# Side-chain edits in a nanobody against a helix-turn-helix regulator

The target was a helix-turn-helix transcriptional regulator from Actinomycetota.

Target sequence: MARDSSGKQLDLLLLSALSAEPAHGYAVIEELRRRSEGFFDLPESTVYPALHRLEQSKLVDSEWAEVGGRKRRIYRLTDEGRSALRERRREWTRLRRGIGAAIGEAG

Starting nanobody, numbered sequentially rather than by an antibody scheme: QVQLVESGGGLVQPGRSLRLSCAASGYTISGRYTAWYRQAPGKQRELVASILGRGNTSYADSVKGRFTISRDNGKNTVYLQMNSLKPEDTAVYYCNVELRSYWGQGTQVTVSS

Folding the sequences together gives this model.
């Protein structure tokens, strides 16, 4: 449960970071750090395996490309990835509401 | 020296089509990532379409099914075919290579009665 929830949260963060536009992996890490004001300061050893899993599941595409004269792997949401992001945002909202009810509203 | 020159914009009525071109020099588009972005007045620039070096395409939800990105390697040019244009498509359209590293000057598309 806890490990599975952590993996789902990581997927949600990565899909969200790619939702506006493609990015190389380090840019994804920096964007999550910036958006969360430092709360998410994820190491490459966590982020890159997750991006590869998302690509294997066809939620993300990637390829090597030149970026600013340097070769970098760029990542992009597929159409299936956009659908998954919407679904996982709905799941997160339901979980957040449920937890709030259990700990704030119930007592 | 990467230079990107967009063309093909203009004023058109709703429901009509336009084909934008992005001619590249100092950069070979064959086998490489290219994207079209647009920026409407008062809004942030947004990704419209992209094509990977290997040919896979991706589109913003607002344009999917109406717009098609493609390449002509012989002319070193990327195209955006825009069908069924709507007033909400009004914007300056920019060609982009190397993941936001190089931009053209843009071409204005205005969709109005």
């Amino acid at each position: 449960m806890a490990r599975d929830s952590s993996g789902k949260q990581l997927d949600l963060l990565l899909l969200s970071a790619l939702s506006a536009e493609p990015a190389h992996g380090y840019a994804v890490i920096e964007e999550l750090r910036r958006r969360s004001e430092g709360f998410f300061d994820l190491p490459e050893s966590t982020v890159y395996p997750a991006l590869h899993r998302l690509e294997q599941s066809k939620l993300v595409d990637s390829e090597w490309a030149e970026v600013g004269g340097r070769k970098r792997r760029i990542y992009r949401l597929t159409d299936e990835g956009r659908s998954a992001l919407r679904e996982r945002r709905r799941e997160w909202t339901r979980l957040r509401r449920g937890i709030g009810a259990a700990i704030g509203e119930a007592g | 020296q990467v230079q990107l020159v967009e063309s093909g914009g203009g004023l058109v009525q709703p429901g009509r089509s336009l084909r934008l071109s992005c001619a590249a020099s100092g950069y070979t588009i064959s086998g490489r990532y290219t994207a079209w972005y647009r920026q409407a007045p008062g809004k942030q620039r947004e990704l419209v379409a992209s094509i990977l070096g290997r040919g896979n395409t991706s589109y913003a939800d607002s344009v999917k099914g109406r717009f098609t990105i493609s390449r002509d390697n012989g002319k070193n040019t990327v195209y955006l075919q825009m069908n069924s244009l709507k007033p909400e498509d009004t914007a300056v359209y920019y060609c982009n290579v190397e993941l936001r590293s190089y931009w053209g000057q843009g071409t204005q598309v205005t969709v109005s009665s």

All structures and binding effects here were computed, not measured, and may be mistaken.

## 1. N56E

Once N56E was introduced, the nanobody became a much weaker predicted binder. In the parent sequence, N56 of the binder's CDR2 loop hydrogen-bonded through its backbone to target R76. A glutamate might have paired with that arginine, but the variant could not be placed reliably on the target. The longer, acidic side chain may have been repelled by nearby target D61. The parent sequence was kept.

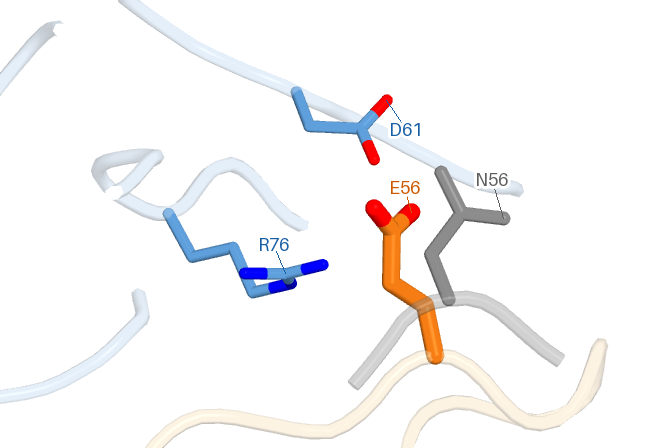
N56E near target D61 and R76, with the old side chain in gray, the new one in orange and target residues in blue. Dashes in these pictures mark polar contacts in a single prediction; the description keeps to bonds found in a majority of the models.

## 2. Y33R

Y33R was assessed, and the verdict was a large predicted loss. The ring of binder Y33, in CDR1, had rested against target P22 and I74. With arginine there, no dependable binding arrangement emerged. A flexible, charged side chain was probably a poor substitute for a flat ring on this nonpolar patch, and the edit was dropped.

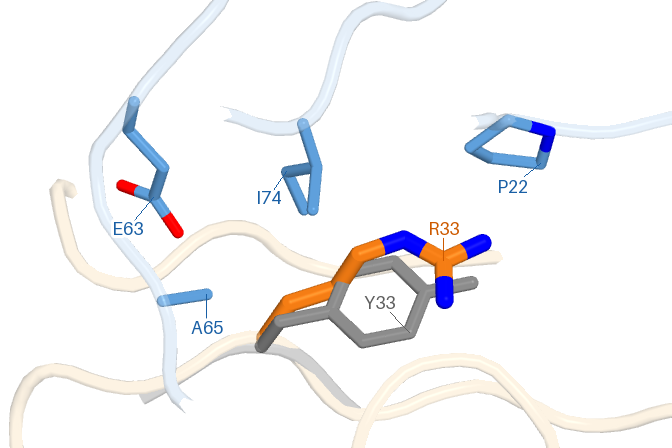
Y33R, laid onto the earlier design's pose, with target P22, E63, A65 and I74.

## 3. S58D and E98D

The S58D and E98D variant, set against the parent sequence, was predicted to bind far more weakly. Binder S58, in CDR2, had lain against target R76. Binder E98, in CDR3, had touched target E66 and V67 and hydrogen-bonded to the backbone of G68, despite sharing a negative charge with E66.

Aspartate at 98 kept that charge while shortening the reach. However, the modelled complex was too uncertain to show which edit did the harm, and neither was retained.

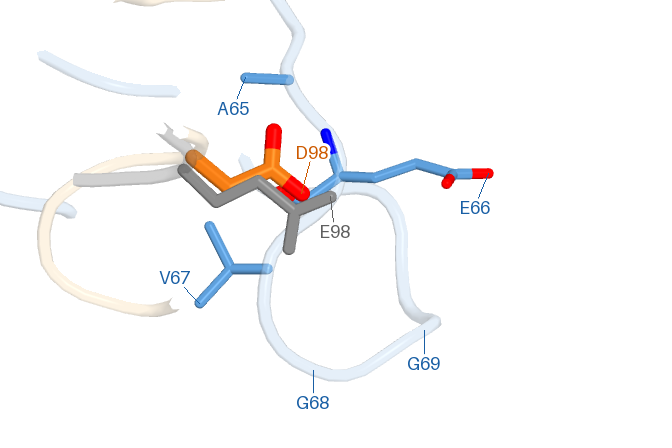
E98D beside target A65, E66, V67, G68 and G69.

## 4. L99F

Under L99F, the predicted interaction with the target was strongly disfavoured. Binder L99, in CDR3, had nestled among target P22, A23, V67 and I74. Phenylalanine is also hydrophobic, but it is larger and more rigid, and this variant yielded no trustworthy placement. The site seemed to select for shape as well as nonpolar character, so leucine stayed.

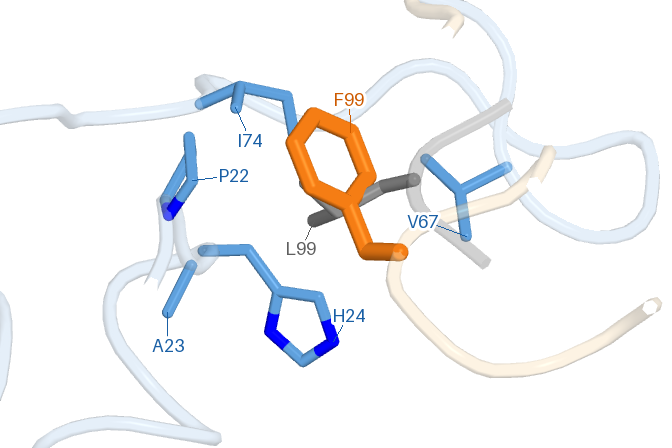
L99F among target P22, A23, H24, V67 and I74.

## 5. S50W and I51E

Against the target, S50W with I51E made for a far worse predicted binder. In the binder's CDR2, S50 had hydrogen-bonded to target R76 through both backbone and side chain, while I51 only grazed that arginine. The variant's position on the target was unresolved. Tryptophan may have crowded R76, or glutamate may have unsettled the loop, but the effects could not be separated. Both edits were discarded.

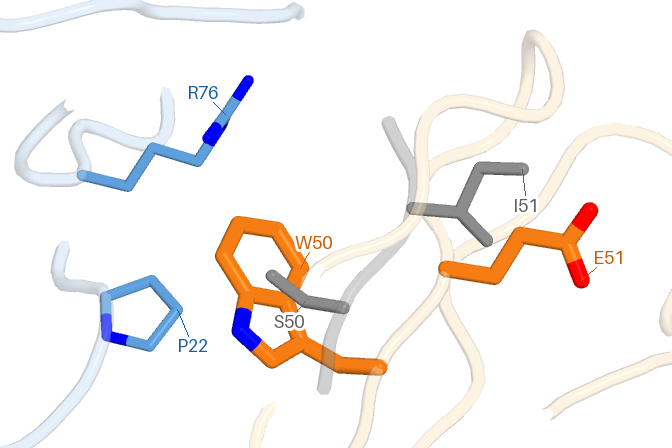
S50W and I51E with target P22 and R76.

## 6. L52F and E98Q

Benchmarked against the parent sequence, the L52F and E98Q variant ranked higher for predicted binding. Binder L52, in CDR2, had touched target D61, E63 and R76. Phenylalanine kept those contacts and extended them to S62 and I74, covering more of the target's strands.

At binder position 98, glutamine replaced the like-charge encounter with target E66 by a hydrogen bond. It also bonded to the backbone of G69 as well as G68, although the V67 contact lapsed. Both changes made chemical sense, but neither could be credited alone. The variant became the parent sequence.

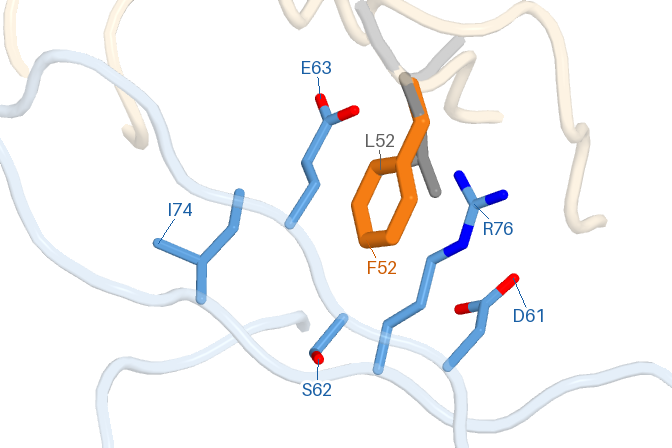
L52F against target D61, S62, E63, I74 and R76.

## 7. S50D

Once S50D was introduced, the nanobody became a tighter binder in the prediction. The hydrogen bonds from binder S50 to target R76 gave way to a salt bridge. Aspartate offered a complementary charge with little added bulk, which apparently outweighed the loss of a hydrogen bond between binder S58 and the backbone of target L77. S50D joined the parent sequence.

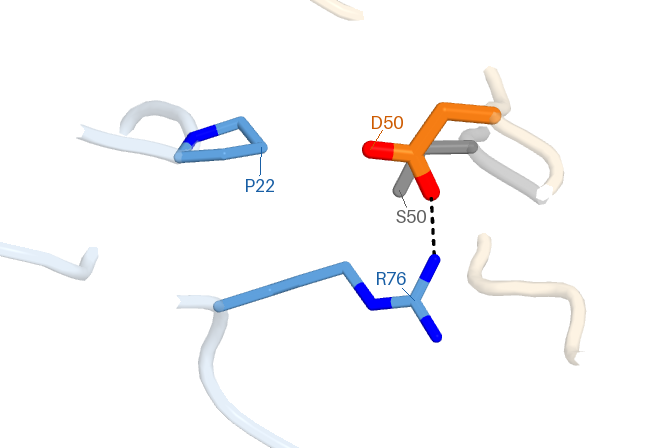
S50D with target P22 and R76.

## 8. I51D and S58D

I51D and S58D were assessed together, and the verdict was a large predicted loss. Binder I51 had made only glancing contact with target R76, and S58 had rested against it. With two more aspartates in CDR2, no reliable complex was obtained.

Binder D50 already paired with R76, so further acids may have brought repulsion and a cost in shedding water without a comparable reward. Their separate effects were unknown, and neither was kept.

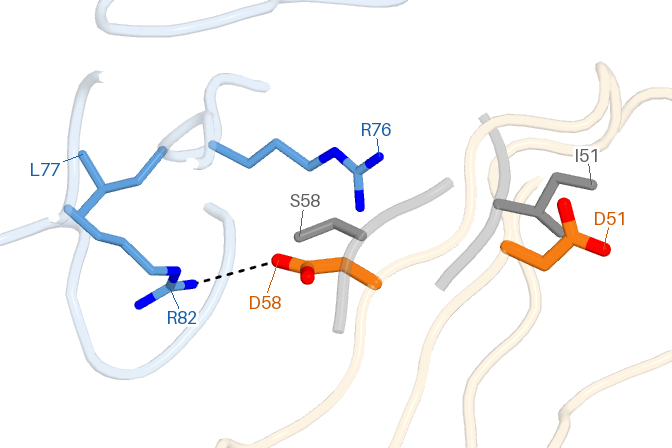
I51D and S58D near target R76, L77 and R82.

## 9. Y33F and F52Y

The Y33F and F52Y variant, set against the parent sequence, was a much weaker predicted binder. The edits removed a hydroxyl from the binder ring touching target P22 and I74, and added one to the ring spanning target D61, S62, E63, I74 and R76. Conservative as they looked, they left the binding arrangement uncertain. The earlier contacts did not explain why, and both edits were rejected.

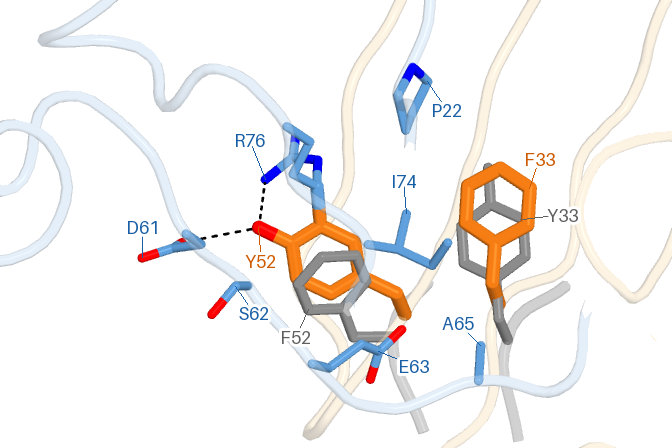
Y33F and F52Y with target P22, D61, S62, E63, A65, I74 and R76.

## 10. S101E

Under S101E, the predicted interaction with the target was essentially unaffected. Binder S101, in CDR3, had hydrogen-bonded to the backbone of target G68, whereas glutamate merely brushed V67 and G68. That bond therefore seemed to contribute little, perhaps because water could replace it. The parent sequence kept its serine.

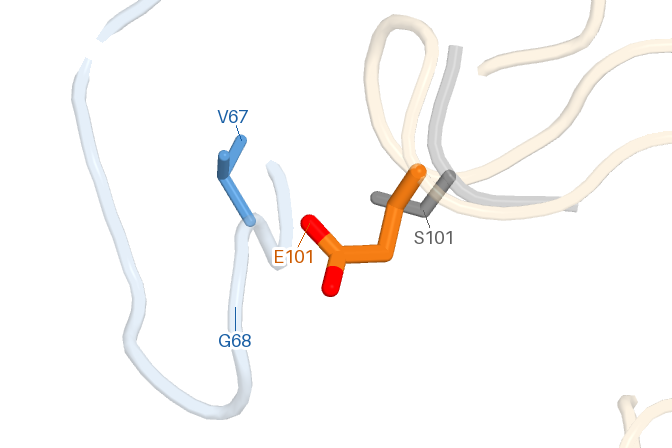
S101E near target V67 and G68.

## 11. I51Y

Against the target, I51Y made for a far worse binder in the prediction. Binder I51 had hardly reached target R76, and tyrosine made no lasting target contact. The damage appeared in its neighbours: binder F52 lost contact with target S62, N56 lost its backbone hydrogen bond to R76, and S58 no longer lay against R76.

This suggested that isoleucine supported the shape of CDR2, which would also fit the losses in the paired variants containing I51E and I51D. Isoleucine stayed.

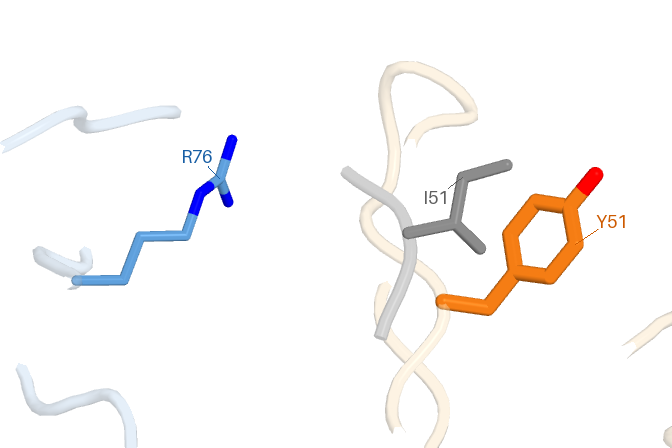
I51Y and target R76.

## 12. F52Q and G53N

Benchmarked against the parent sequence, the F52Q and G53N variant ranked far lower for predicted binding. Binder F52 had covered the target's strands from D61 to E63, along with I74 and R76, and G53 had hydrogen-bonded through its backbone to E63. The variant could not be positioned with confidence. Glutamine gave up the broad ring, while asparagine may have restricted a turn that needed glycine's freedom. Either could have been responsible, and both were dropped.

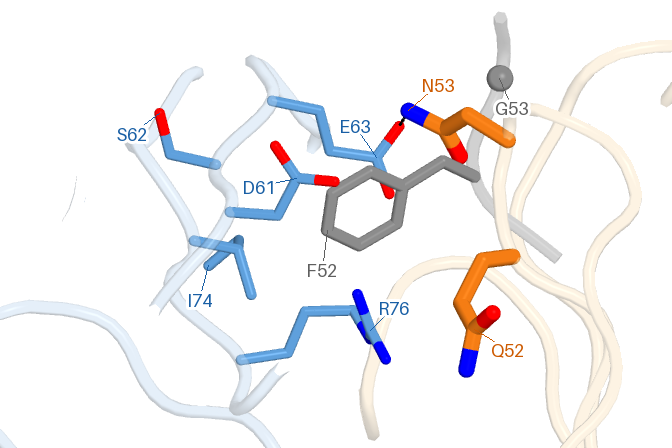
F52Q and G53N with target D61, S62, E63, I74 and R76.

## 13. L99F

Once L99F was introduced again, now into the updated parent sequence, the nanobody became a much weaker predicted binder. This time the contacts could be read. Like leucine, the ring touched target P22, V67 and I74, but it left A23 and reached E63 and A65.

Binder Q98 gained a hydrogen bond to the backbone of target E66. However, binder Y33 and F52 both lost contact with target I74, and binder R54 lost its salt bridge to E63. The larger residue apparently disturbed its neighbours' fit, and it was not retained.

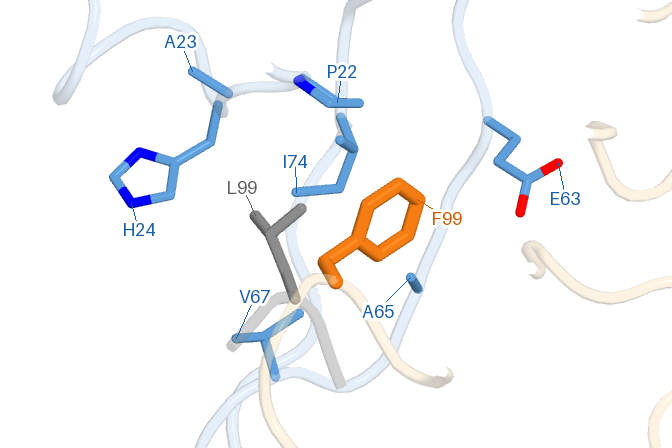
L99F among target P22, A23, H24, E63, A65, V67 and I74.

## 14. R100N

R100N was assessed, and the verdict was a large predicted loss. Binder R100, in CDR3, had lain along target E21, formed a salt bridge with it and hydrogen-bonded to the backbone of P22. Asparagine managed only a hydrogen bond to E21, and added contact between binder D50 and target R76 did not compensate. Arginine's length and positive charge probably both mattered, and it stayed.

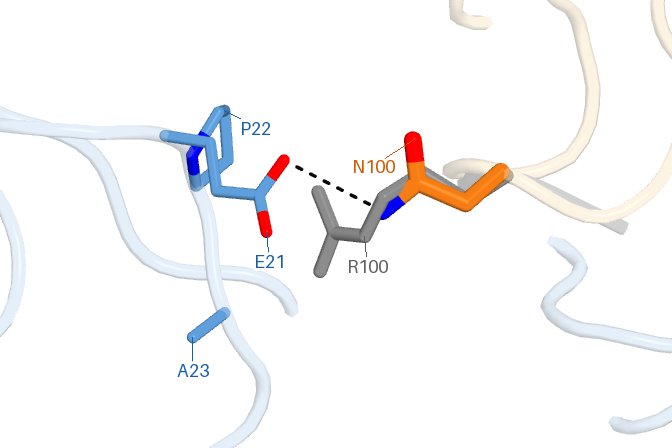
R100N beside target E21, P22 and A23.

## 15. N56S

The N56S variant, set against the parent sequence, was a stronger predicted binder. By this stage, binder N56 hydrogen-bonded to target D61 and, through its backbone, to R76. Serine gave up D61, kept the backbone bond and added a side-chain hydrogen bond to R76.

The gain came even though binder R54 now lay close to the like-charged R76. Together with N56E, this suggested that a small, neutral, polar residue suited the position. N56S was carried forward.

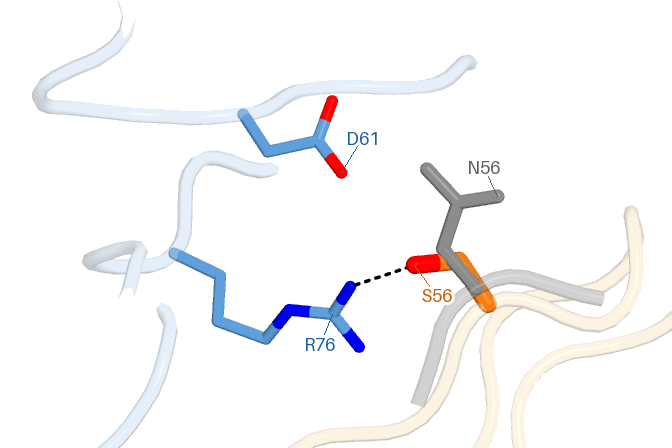
N56S with target D61 and R76.

## 16. Q98P and L99F

Under Q98P with L99F, the predicted interaction was strongly disfavoured. Binder Q98 had hydrogen-bonded to target E66 and the backbone of G68 and G69, while L99 had filled the nonpolar site beside it. No credible placement was found for the variant. Proline removed the side-chain amide and constrained the backbone, but L99F had already done poorly alone, so proline's share was unknown. Neither edit was kept.

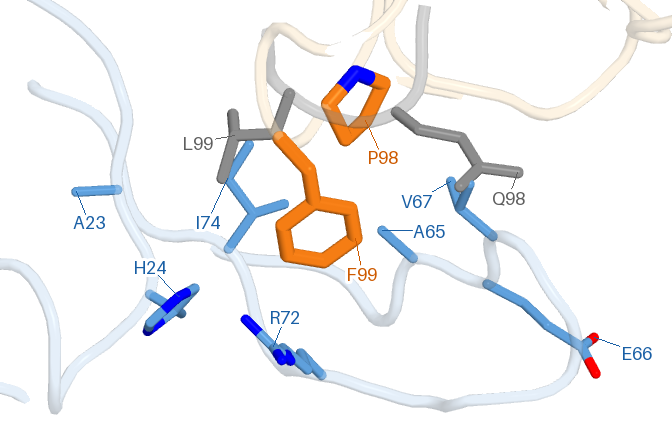
Q98P and L99F near target A23, H24, A65, E66, V67, R72 and I74.

## 17. T57D

Against the target, T57D made for an essentially unchanged binder in the prediction. At this CDR2 position, threonine and aspartate both only skimmed target R76, and no salt bridge formed. Binder Q98 gained contact with target V67, without evident benefit. An acid near R76 seemed to help only when positioned to pair with it, and threonine was kept.

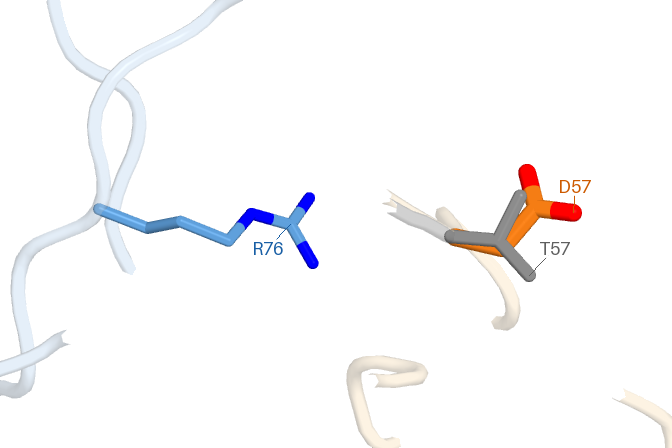
T57D near target R76.

## The final design and what the target favoured

The best design carried S50D, L52F, N56S and E98Q. It was predicted to bind far better than the starting nanobody, with a confidently modelled interface.

Final sequence: QVQLVESGGGLVQPGRSLRLSCAASGYTISGRYTAWYRQAPGKQRELVADIFGRGSTSYADSVKGRFTISRDNGKNTVYLQMNSLKPEDTAVYYCNVQLRSYWGQGTQVTVSS

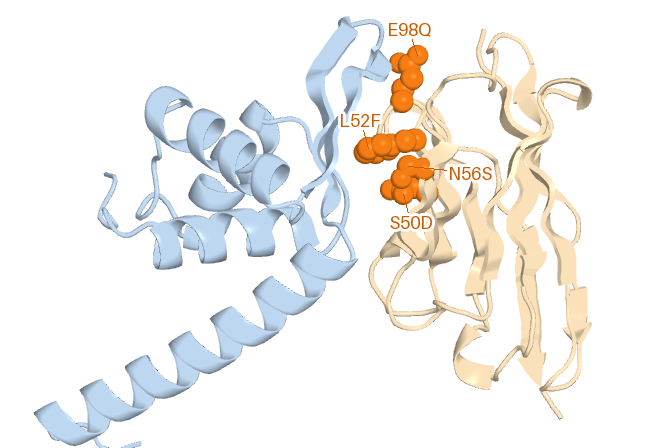
The whole final complex, with the target in pale blue, the binder in pale orange and the side chains that differ from the start as orange spheres.

Around target R76, the predictions favoured a well-placed aspartate at binder position 50 and a small hydroxyl side chain at 56. On the nonpolar patch formed by target P22, A23, V67 and I74, they favoured binder Y33 and L99. Phenylalanine at 52, spanning the neighbouring strands, and a neutral amide at 98, facing target E66, were favoured as a pair.

Target E21 called for a long, positive side chain, supplied by binder R100. Other salt bridges joined binder R54 to target D61 and E63, binder framework D61 to target R86, and binder framework K64 to target D79, although these binder positions were never edited. Binder positions 57 and 101 tolerated an acid without predicted benefit.

The predictions argued against extra bulk at binder position 99, arginine at 33, glutamate at 56 and a short, neutral residue at 100. They also argued against replacing I51, which appeared to support CDR2 while scarcely meeting the target. Overall, they favoured close-fitting nonpolar side chains, with charges placed where they could reach a partner.